Q: What is the target, and what are the two sequences at the outset?

A: The target is a response regulatory domain-containing protein from Donghicola. Domains of this family typically act in bacterial signalling, switching state when an aspartate is phosphorylated.
Target sequence: MTDQKTLRVLIVEDEPIVAMDLAEMVEGWGHNVVGPASKRANGVALAESEDIDFAILDVNLGRGETSEAIAAALRARGIRFMFLSAHKAAAIDFCMGEDVMQKPVIVSQLETRLQDFADTTFSQQAI
The binder is a minibinder of 82 residues, built from helices.
Starting binder sequence: DPDDPPFSESSLLAFVALMMRAARSNGGSRRRLEELFREFTDREKERLYEMLLETLRRSRSDPEEDRAVLALFEELRAQARQ

Backbone model:
């Protein structure tokens, strides 16, 4: 039997249908979703408290909020993540070398990035 | 209009993607769609239906798949009606 390579993936996205679409994709690939969260405060609370392997953060959360504080919370715990953005990485003032995927999200590219992360993370946990 | 637009383009496209996946799979996306439909107003459901129809008409999709997607929408709408 091969080990299940299951990630716990935080999703932060302010539009509920978009968040649910992302969650369904991630779950369809065999991972567990934390959240999704639509607002900065809830995103920070989850980023600080939950068991998270990887996160997908929309840069803009509407109403003047960004995912900056959420990114900071994840960094403080050593949790890797990526940004989703309408803009290039250089336009994101609080990006510190994290992966950035430009919107619109290409499903196969997102799947590949999560799979690559899972393969790297679990390669040292072979049973 | 005097009402906020009900959905962004991103939300409309995401909705169509969710519906297509739910119609193809045996229940994977359906629970989340049921939750969404309970929260939508009748006006929002009408806008989503219009977008779904427009997408199916313009894509050269399988007619049997189109019927399954539309049937799913009607089931979800009926269930959310109370």
């Amino acid at each position: 039997m091969t080990d299940q390579k299951t990630l716990r993936v935080l999703i932060v996205e302010d539009e509920p249908i978009v968040a649910m679409d992302l969650a369904e994709m991630v779950e369809g690939w065999g991972h567990n979703v934390v959240g999704p969260a639509s607002k900065r405060a809830n995103g920070v609370a989850l980023a600080e408290s939950e068991d998270i392997d990887f996160a997908i953060l929309d840069v803009n959360l509407g109403r003047g909020e960004t995912s900056e504080a959420i990114a900071a919370a994840l960094r403080a715990r050593g949790i890797r993540f990526m940004f989703l953005s309408a803009h290039k990485a250089a336009a994101i003032d609080f990006c510190m070398g994290e992966d950035v995927m430009q919107k619109p999200v290409i499903v196969s590219q997102l799947e590949t990035r999560l799979q690559d992360f899972a393969d790297t993370t679990f390669s040292q946990q072979a049973i | 209009d005097p009402d906020d637009p009900p959905f962004s383009e991103s939300s409309l496209l995401a909705f169509v993607a969710l519906m297509m996946r739910a119609a193809r799979s045996n229940g994977g996306s359906r629970r989340r769609l049921e939750e969404l439909f309970r929260e939508f107003t009748d006006r929002e459901k009408e806008r989503l239906y219009e977008m779904l129809l427009e997408t199916l008409r313009r894509s050269r999709s399988d007619p049997e798949e189109d019927r399954a997607v539309l049937a799913l929408f009607e089931e979800l709408r009926a269930q959310a009606r109370q």

Q: Where does the binder sit, and how far can the outcomes be trusted?

A: It sits mainly on the target stretch from E15 to M25, a loop end leading into a helix. I17, V18 and M20 offer greasy surface, while E15, D21 and E24 add negative charge, with E27 a little further along. Binder helix 1 supplies S11, A14, F15, L18 and R21; helix 2 supplies S29, R32 and L36; the loop residues F7, S8 and F40 complete the contact. Both the complexes and the binding outcomes are computed predictions, not measurements, so whether any of these designs binds in reality is unknown.

Q: The first round takes R21 on helix 1 of the binder and makes the mutation R21Q. What happens?

A: The variant is predicted to bind much more weakly, and the template stays as it was. R21 forms a salt bridge with the target's D21. With Q21 the model no longer settles on a well-defined placement, so there are no new contacts to read. Glutamine is polar but uncharged, so losing the attraction to an acidic residue is a plausible cause.

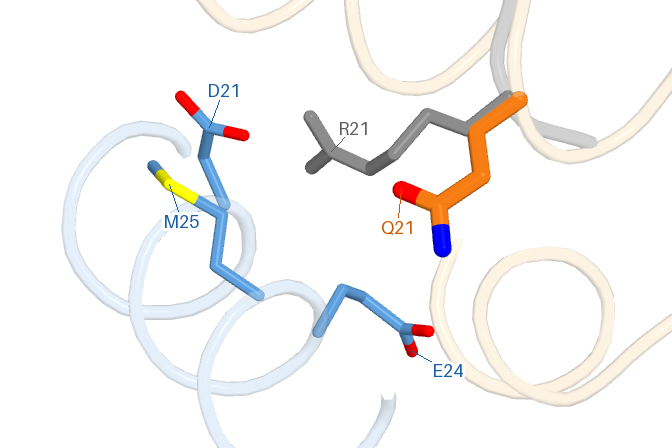
Close-up of R21Q, with the variant laid onto the earlier design's pose: old side chain gray, new one orange, and target residues D21, E24 and M25 blue. These views use one predicted model apiece and draw its polar contacts as dashes; the text goes by what most predictions agree on, which may be fewer bonds.

Q: Next is L18R, one helical turn before R21. The target has D21 and E24 there, so does an arginine suit it?

A: No, L18R is predicted to bind much more weakly, and it is not carried forward. L18 rests against the target's M20, D21 and E24. The arginine variant has no reliable modelled placement, despite the acidic neighbours. Perhaps a long charged chain cannot replace a compact greasy one beside M20.

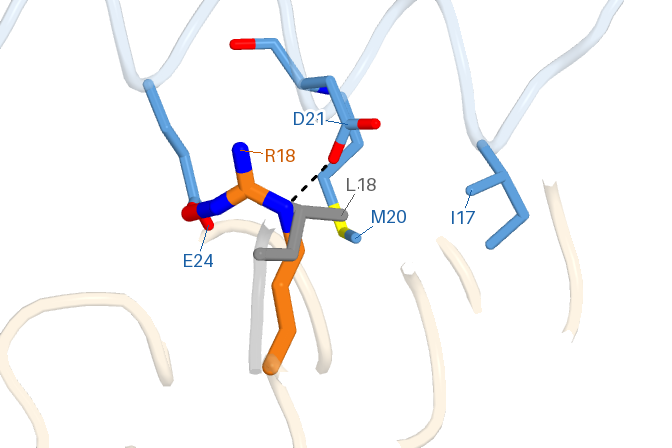
Close-up of L18R with the target's I17, M20, D21 and E24.

Q: On helix 2, L36 touches the target's I17 and M20. What does L36F do?

A: It is predicted to bind much more weakly, so the template keeps its leucine. The binding pose becomes uncertain in the model, and F36 has no dependable contacts to compare with the old ones. Phenylalanine is just as greasy as leucine but larger, so a problem of fit is a reasonable guess, though the contacts cannot confirm it.

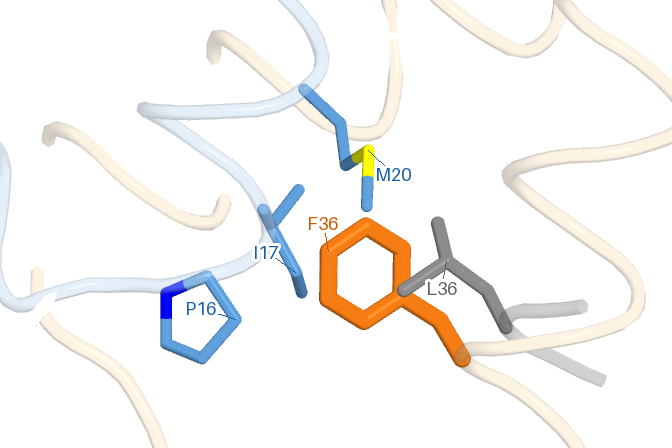
Close-up of L36F with the target's P16, I17 and M20.

Q: Back to position 18, with L18K. Lysine is charged like arginine but lacks its bulky end group. Is that enough?

A: It isn't: L18K is also predicted to bind much more weakly, and the template is unchanged. Once more the model finds no trustworthy arrangement for the complex. Lysine's positive charge might have been expected to please D21 and E24, yet the loss of leucine's greasy contact with M20 seems to matter more.

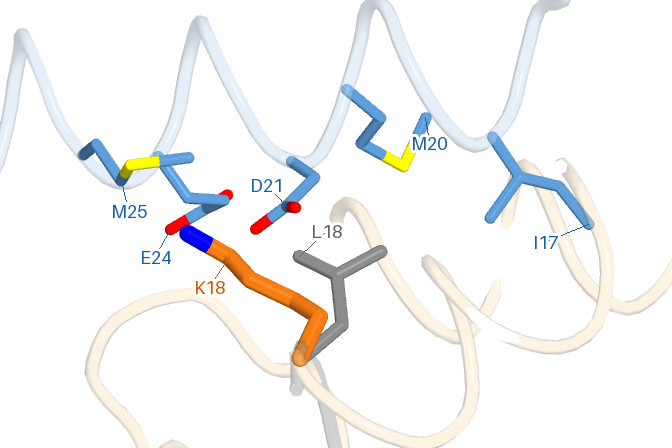
Close-up of L18K, with the variant laid onto the earlier design's pose and the target's I17, M20, D21, E24 and M25 drawn.

Q: What about a charge at the other greasy position, L36R?

A: This one is predicted to bind more weakly, though the drop is smaller than in the rounds so far. The leucine stays. R36 still lies against the target's I17 but gives up M20, and two contacts elsewhere go as well: the S29 hydrogen bond to E24 and the R32 salt bridge with E27. A charged side chain is probably a poor match for this greasy patch.

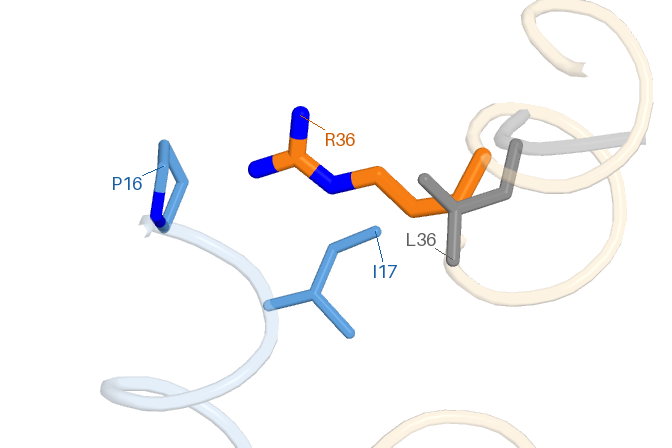
Close-up of L36R, with the old binder laid onto the new pose and the target's P16 and I17 drawn.

Q: A17 on helix 1 makes only slight contact with the target's D21. What does A17H change?

A: A17H is predicted to bind more tightly, and it becomes the new template. H17 forms a hydrogen bond to D21, where alanine had nothing polar to offer. The binder's L13 also gains a contact with the target's P104. A larger polar side chain facing an acidic residue is a sensible explanation for the gain.

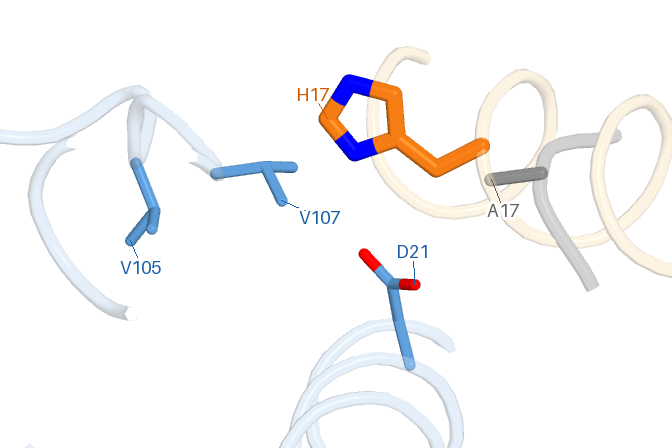
Close-up of A17H with the target's D21, V105 and V107.

Q: With H17 in place, the next mutation is A14Y. A14 touches the target's I17, V18 and D21. Could a tyrosine cover more of them?

A: The prediction says otherwise: A14Y is expected to bind much more weakly, and A14 is kept. The small alanine lies close to all three target residues, whereas the tyrosine variant gives no well-determined pose. Tyrosine is far larger, so there may simply be too little room for it.

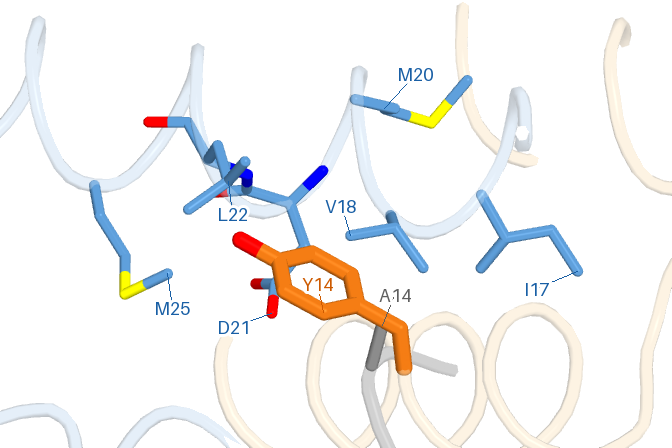
Close-up of A14Y, with the variant laid onto the earlier design's pose and the target's I17, V18, M20, D21, L22 and M25 drawn.

Q: R32 on helix 2 touches the target's M20 and pairs with E27. What if it becomes greasy, as R32F?

A: The variant is predicted to bind about as tightly as the template, which therefore stays. F32 keeps the contact with M20 but cannot form a salt bridge with E27. Meanwhile H17 sits more closely against D21. Keeping the M20 contact may offset the lost charge pair.

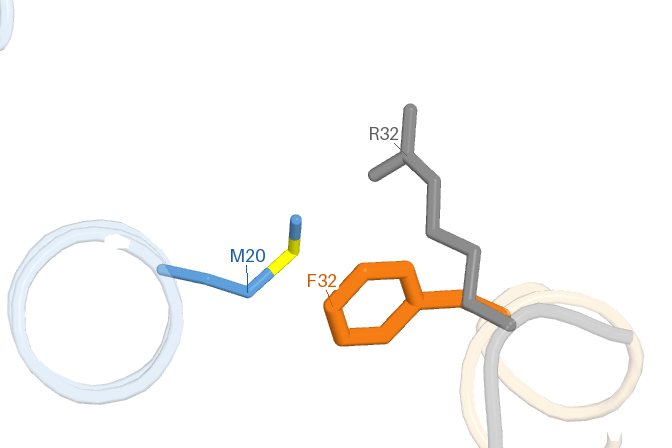
Close-up of R32F, with the old binder laid onto the new pose and the target's M20 drawn.

Q: L18R comes round again, this time beside H17. Does the new background alter the result?

A: It does not. L18R is still predicted to bind much more weakly, and L18 remains. The leucine's contacts with the target's M20, D21 and E24 are replaced by an ill-defined pose, as before. The improvement from H17 evidently does not make this position accept an arginine.

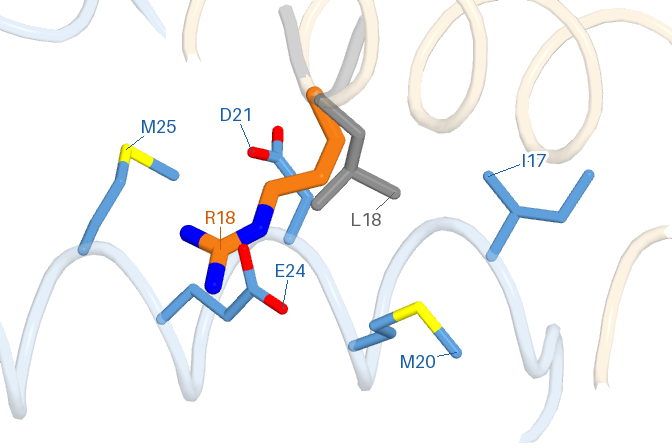
Close-up of L18R, with the variant laid onto the earlier design's pose and the target's I17, M20, D21, E24 and M25 drawn.

Q: Now a loop residue: F40, which lies against the target's I17, in the mutation F40P.

A: F40P is predicted to bind more weakly, and the phenylalanine is retained. P40 has no lasting contact with the target. The binder's F7 and S11 also lose their hold on I17, and R32 loses its salt bridge with E27, although H17 gains contact with D21. Proline is smaller and not aromatic, so it probably covers I17 less well.

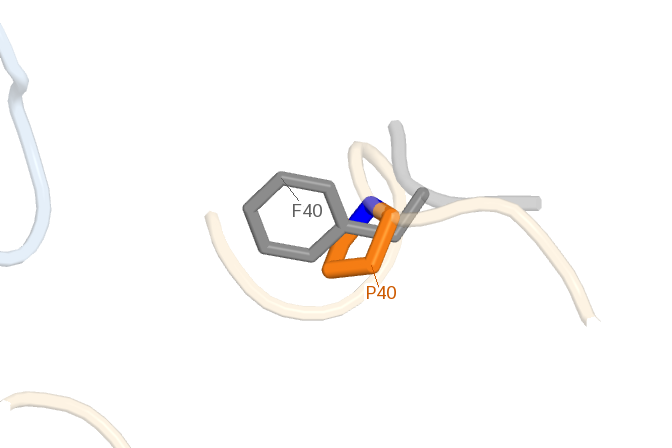
Close-up of F40P, with the old binder laid onto the new pose and no target residue close enough to be drawn.

Q: R21 returns as R21Y. In the present template it pairs with both D21 and E24 of the target. Does tyrosine fare like glutamine did?

A: No, R21Y is predicted to bind about as tightly as the template, so nothing is carried forward. Y21 gives up both salt bridges and instead lies against E24 and M25, while the R32 pairing with E27 disappears. An aromatic ring can make up in surface contact what it lacks in charge, which glutamine may not manage. The two were tried on different templates, though, so the comparison is not clean.

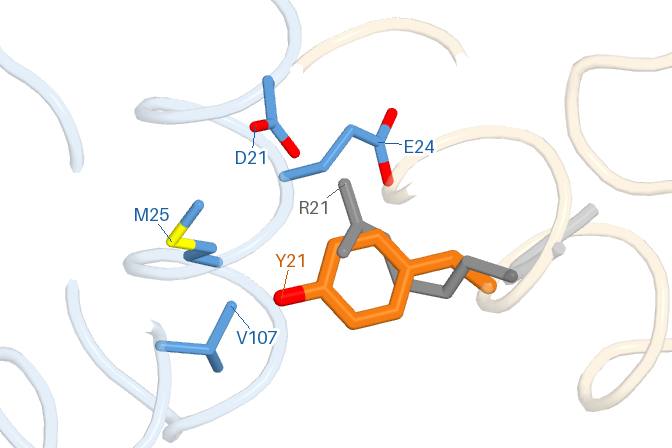
Close-up of R21Y with the target's D21, E24, M25 and V107.

Q: Position 14 again, with A14M. Methionine is flexible and greasy, so might it fit where tyrosine didn't?

A: It doesn't appear to: A14M is predicted to bind much more weakly, and alanine holds its place. The model again cannot place the complex with confidence, so alanine's contacts with the target's I17, V18 and D21 have no clear successor. Methionine shares little with tyrosine except being much bigger than alanine, which again points to size.

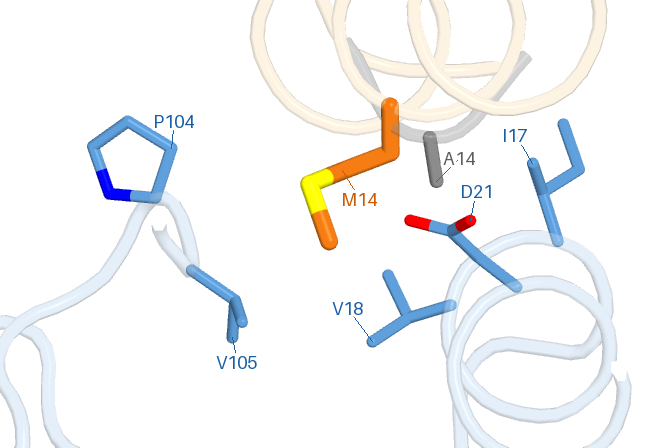
Close-up of A14M with the target's I17, V18, D21, P104 and V105.

Q: Charged residues have been tried at position 18. What about an aromatic one that can also hydrogen bond, L18Y?

A: That is predicted to bind much more weakly too, and L18 stays. There is no dependable pose to set beside leucine's contacts with M20, D21 and E24. This variant carries no charge, so charge alone cannot explain the trouble here. Tyrosine's bulk is a likelier reason.

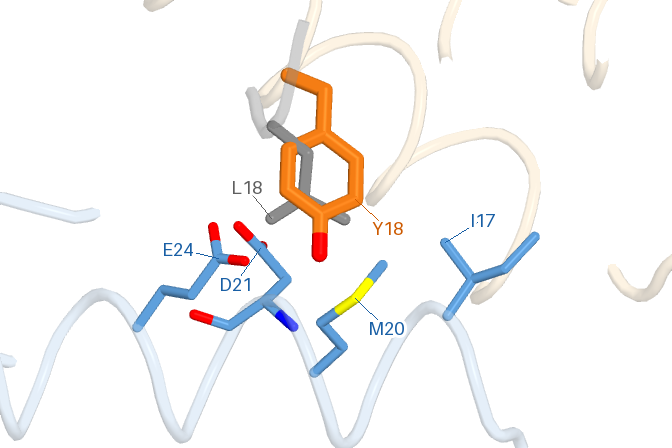
Close-up of L18Y with the target's I17, M20, D21 and E24.

Q: Then L18F removes tyrosine's hydroxyl and leaves a purely greasy ring. Does that rescue it?

A: Not in the predictions, where L18F binds much more weakly and is set aside. The modelled interface is unsettled once more. Since phenylalanine is greasy like leucine, greasiness by itself is not sufficient. Every replacement tried at this position is larger than leucine, so the space beside M20, D21 and E24 may be tight.

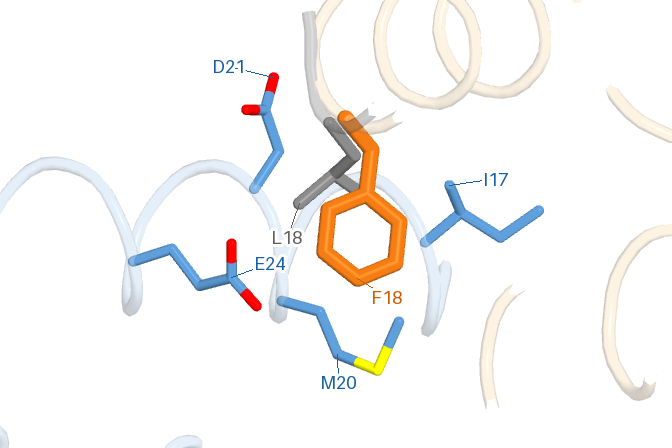
Close-up of L18F with the target's I17, M20, D21 and E24.

Q: The next mutation is away from the interface: E44D on helix 3, where neither residue has a steady contact with the target.

A: E44D is predicted to bind more tightly, and it becomes the new template. D44 itself still touches nothing on the target. Elsewhere, H17 gains contacts with D21 and V107, while R32 loses its salt bridge with E27. Aspartate keeps the negative charge on a shorter side chain, but the contacts don't show how that would produce the gain.

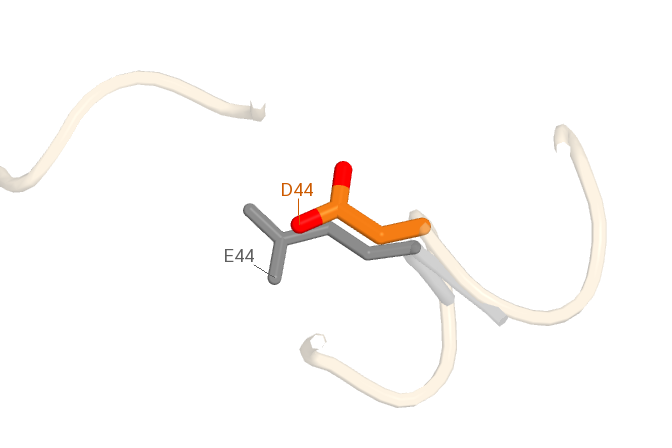
Close-up of E44D, with the old binder laid onto the new pose and no target residue close enough to be drawn.

Q: In this template R32 touches only the target's M20. What does reversing its charge, R32E, do?

A: Very little: R32E is predicted to bind about as tightly, and the template keeps R32. E32 still rests against M20, just as the arginine does. With the E27 salt bridge already absent, there may be little left for the positive charge to do.

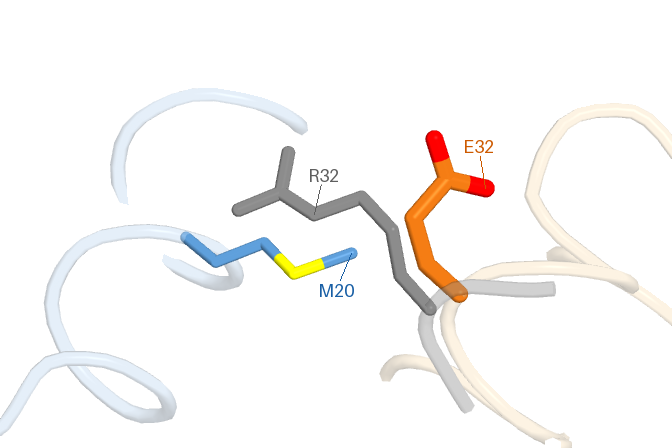
Close-up of R32E with the target's M20.

Q: L13 on helix 1 reaches the target's P104. Is that contact important, judging by L13R?

A: Apparently not very, since L13R is predicted to bind about as tightly as the template, which stays. R13 has no steady contact with the target, and H17 also loses its touch on V107. Both contacts seem to contribute little, perhaps because they lie at the margin of the interface.

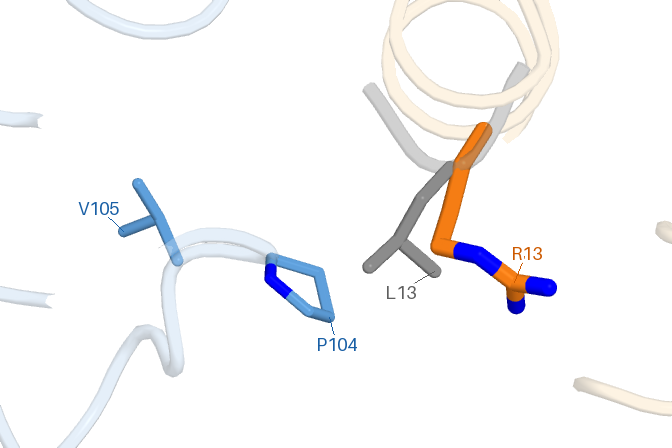
Close-up of L13R with the target's P104 and V105.

Q: L36F was tried on the starting design. How does it do now, with H17 and D44 present?

A: This time it is predicted to bind more tightly, and it becomes the new template. L36 touches only I17 in this background, whereas F36 reaches P16, I17 and M20. H17 gives up V107. A broad aromatic ring suits that greasy patch, which would fit the gain. Why the same mutation fails in the starting design is not clear; H17 and D44 are both new since then, so neither can be singled out.

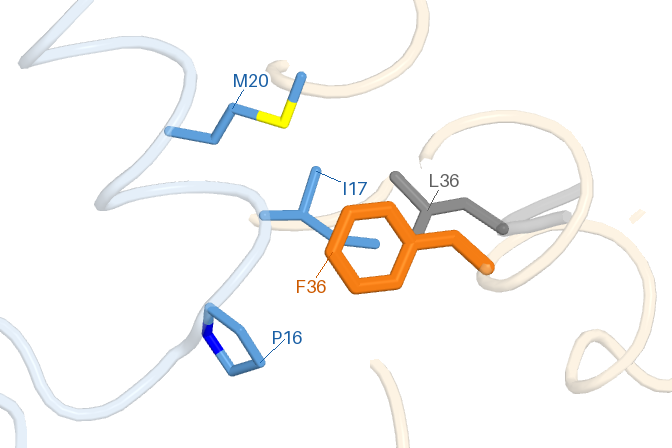
Close-up of L36F with the target's P16, I17 and M20.

Q: On this template comes S11E. S11 hydrogen bonds to the target's E15 and touches I17. Does a negative charge spoil that?

A: Less than one might expect: S11E is predicted to bind about as tightly, and the template is kept. E11 lies near E15, a like charge, and the contact with I17 goes, as does S8's hydrogen bond to E15. Against that, S10 gains P104, H17 gains V107 and R21 gains closer contact with E24. Those additions may balance the repulsion.

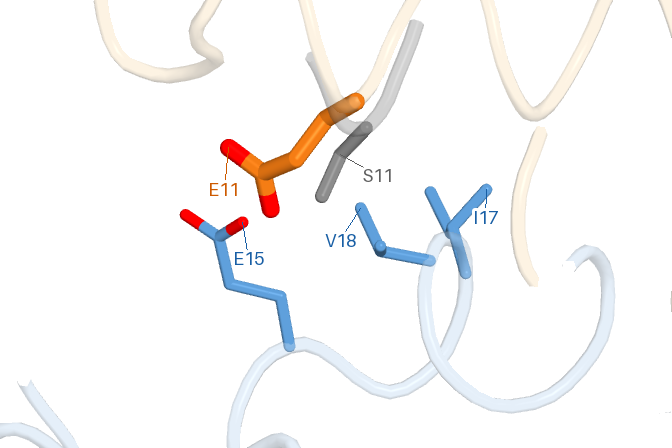
Close-up of S11E with the target's E15, I17 and V18.

Q: Which design is the overall best, then?

A: The one carrying A17H + E44D + L36F, predicted to bind far more tightly than the starting design, with a confidently modelled interface.
Final binder sequence: DPDDPPFSESSLLAFVHLMMRAARSNGGSRRRLEEFFREFTDRDKERLYEMLLETLRRSRSDPEEDRAVLALFEELRAQARQ

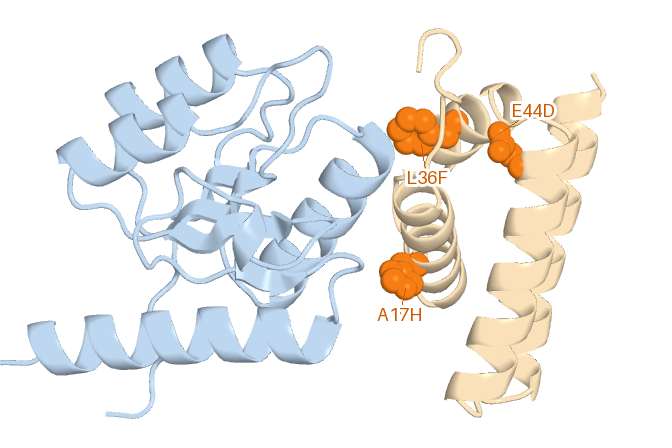
The whole final complex, with the target pale blue, the binder pale orange, and the side chains that differ from the start shown as orange spheres.

Q: What does this target want from a binder?

A: The predictions favor a compact greasy core with polar and charged contacts around it. On helix 1, position 18 should stay leucine: arginine, lysine, tyrosine and phenylalanine all fare much worse. Position 14 should stay small, since tyrosine and methionine both fail against I17, V18 and D21.

Position 36 on helix 2 calls for a greasy side chain over P16, I17 and M20. Phenylalanine is favored there only in the later background, and arginine is unfavorable in the one where it was tried. In the loop, F40 is worth keeping over I17, and proline is best avoided.

Near the acidic residues, histidine at position 17 is favored for its hydrogen bond to D21. Position 21 does well with arginine, which pairs with D21 and E24; tyrosine holds level, while glutamine does badly in the starting design.

Other positions are more forgiving. Position 32 accepts arginine, phenylalanine or glutamate as long as M20 stays covered, position 13 tolerates arginine, and position 11 tolerates glutamate despite E15. E44D helps without touching the target, for reasons the contacts leave open.

The broader lesson is to match size as well as chemistry, and to treat a verdict on a mutation as belonging to its background: L36F changes from much weaker to tighter once the rest of the binder has changed.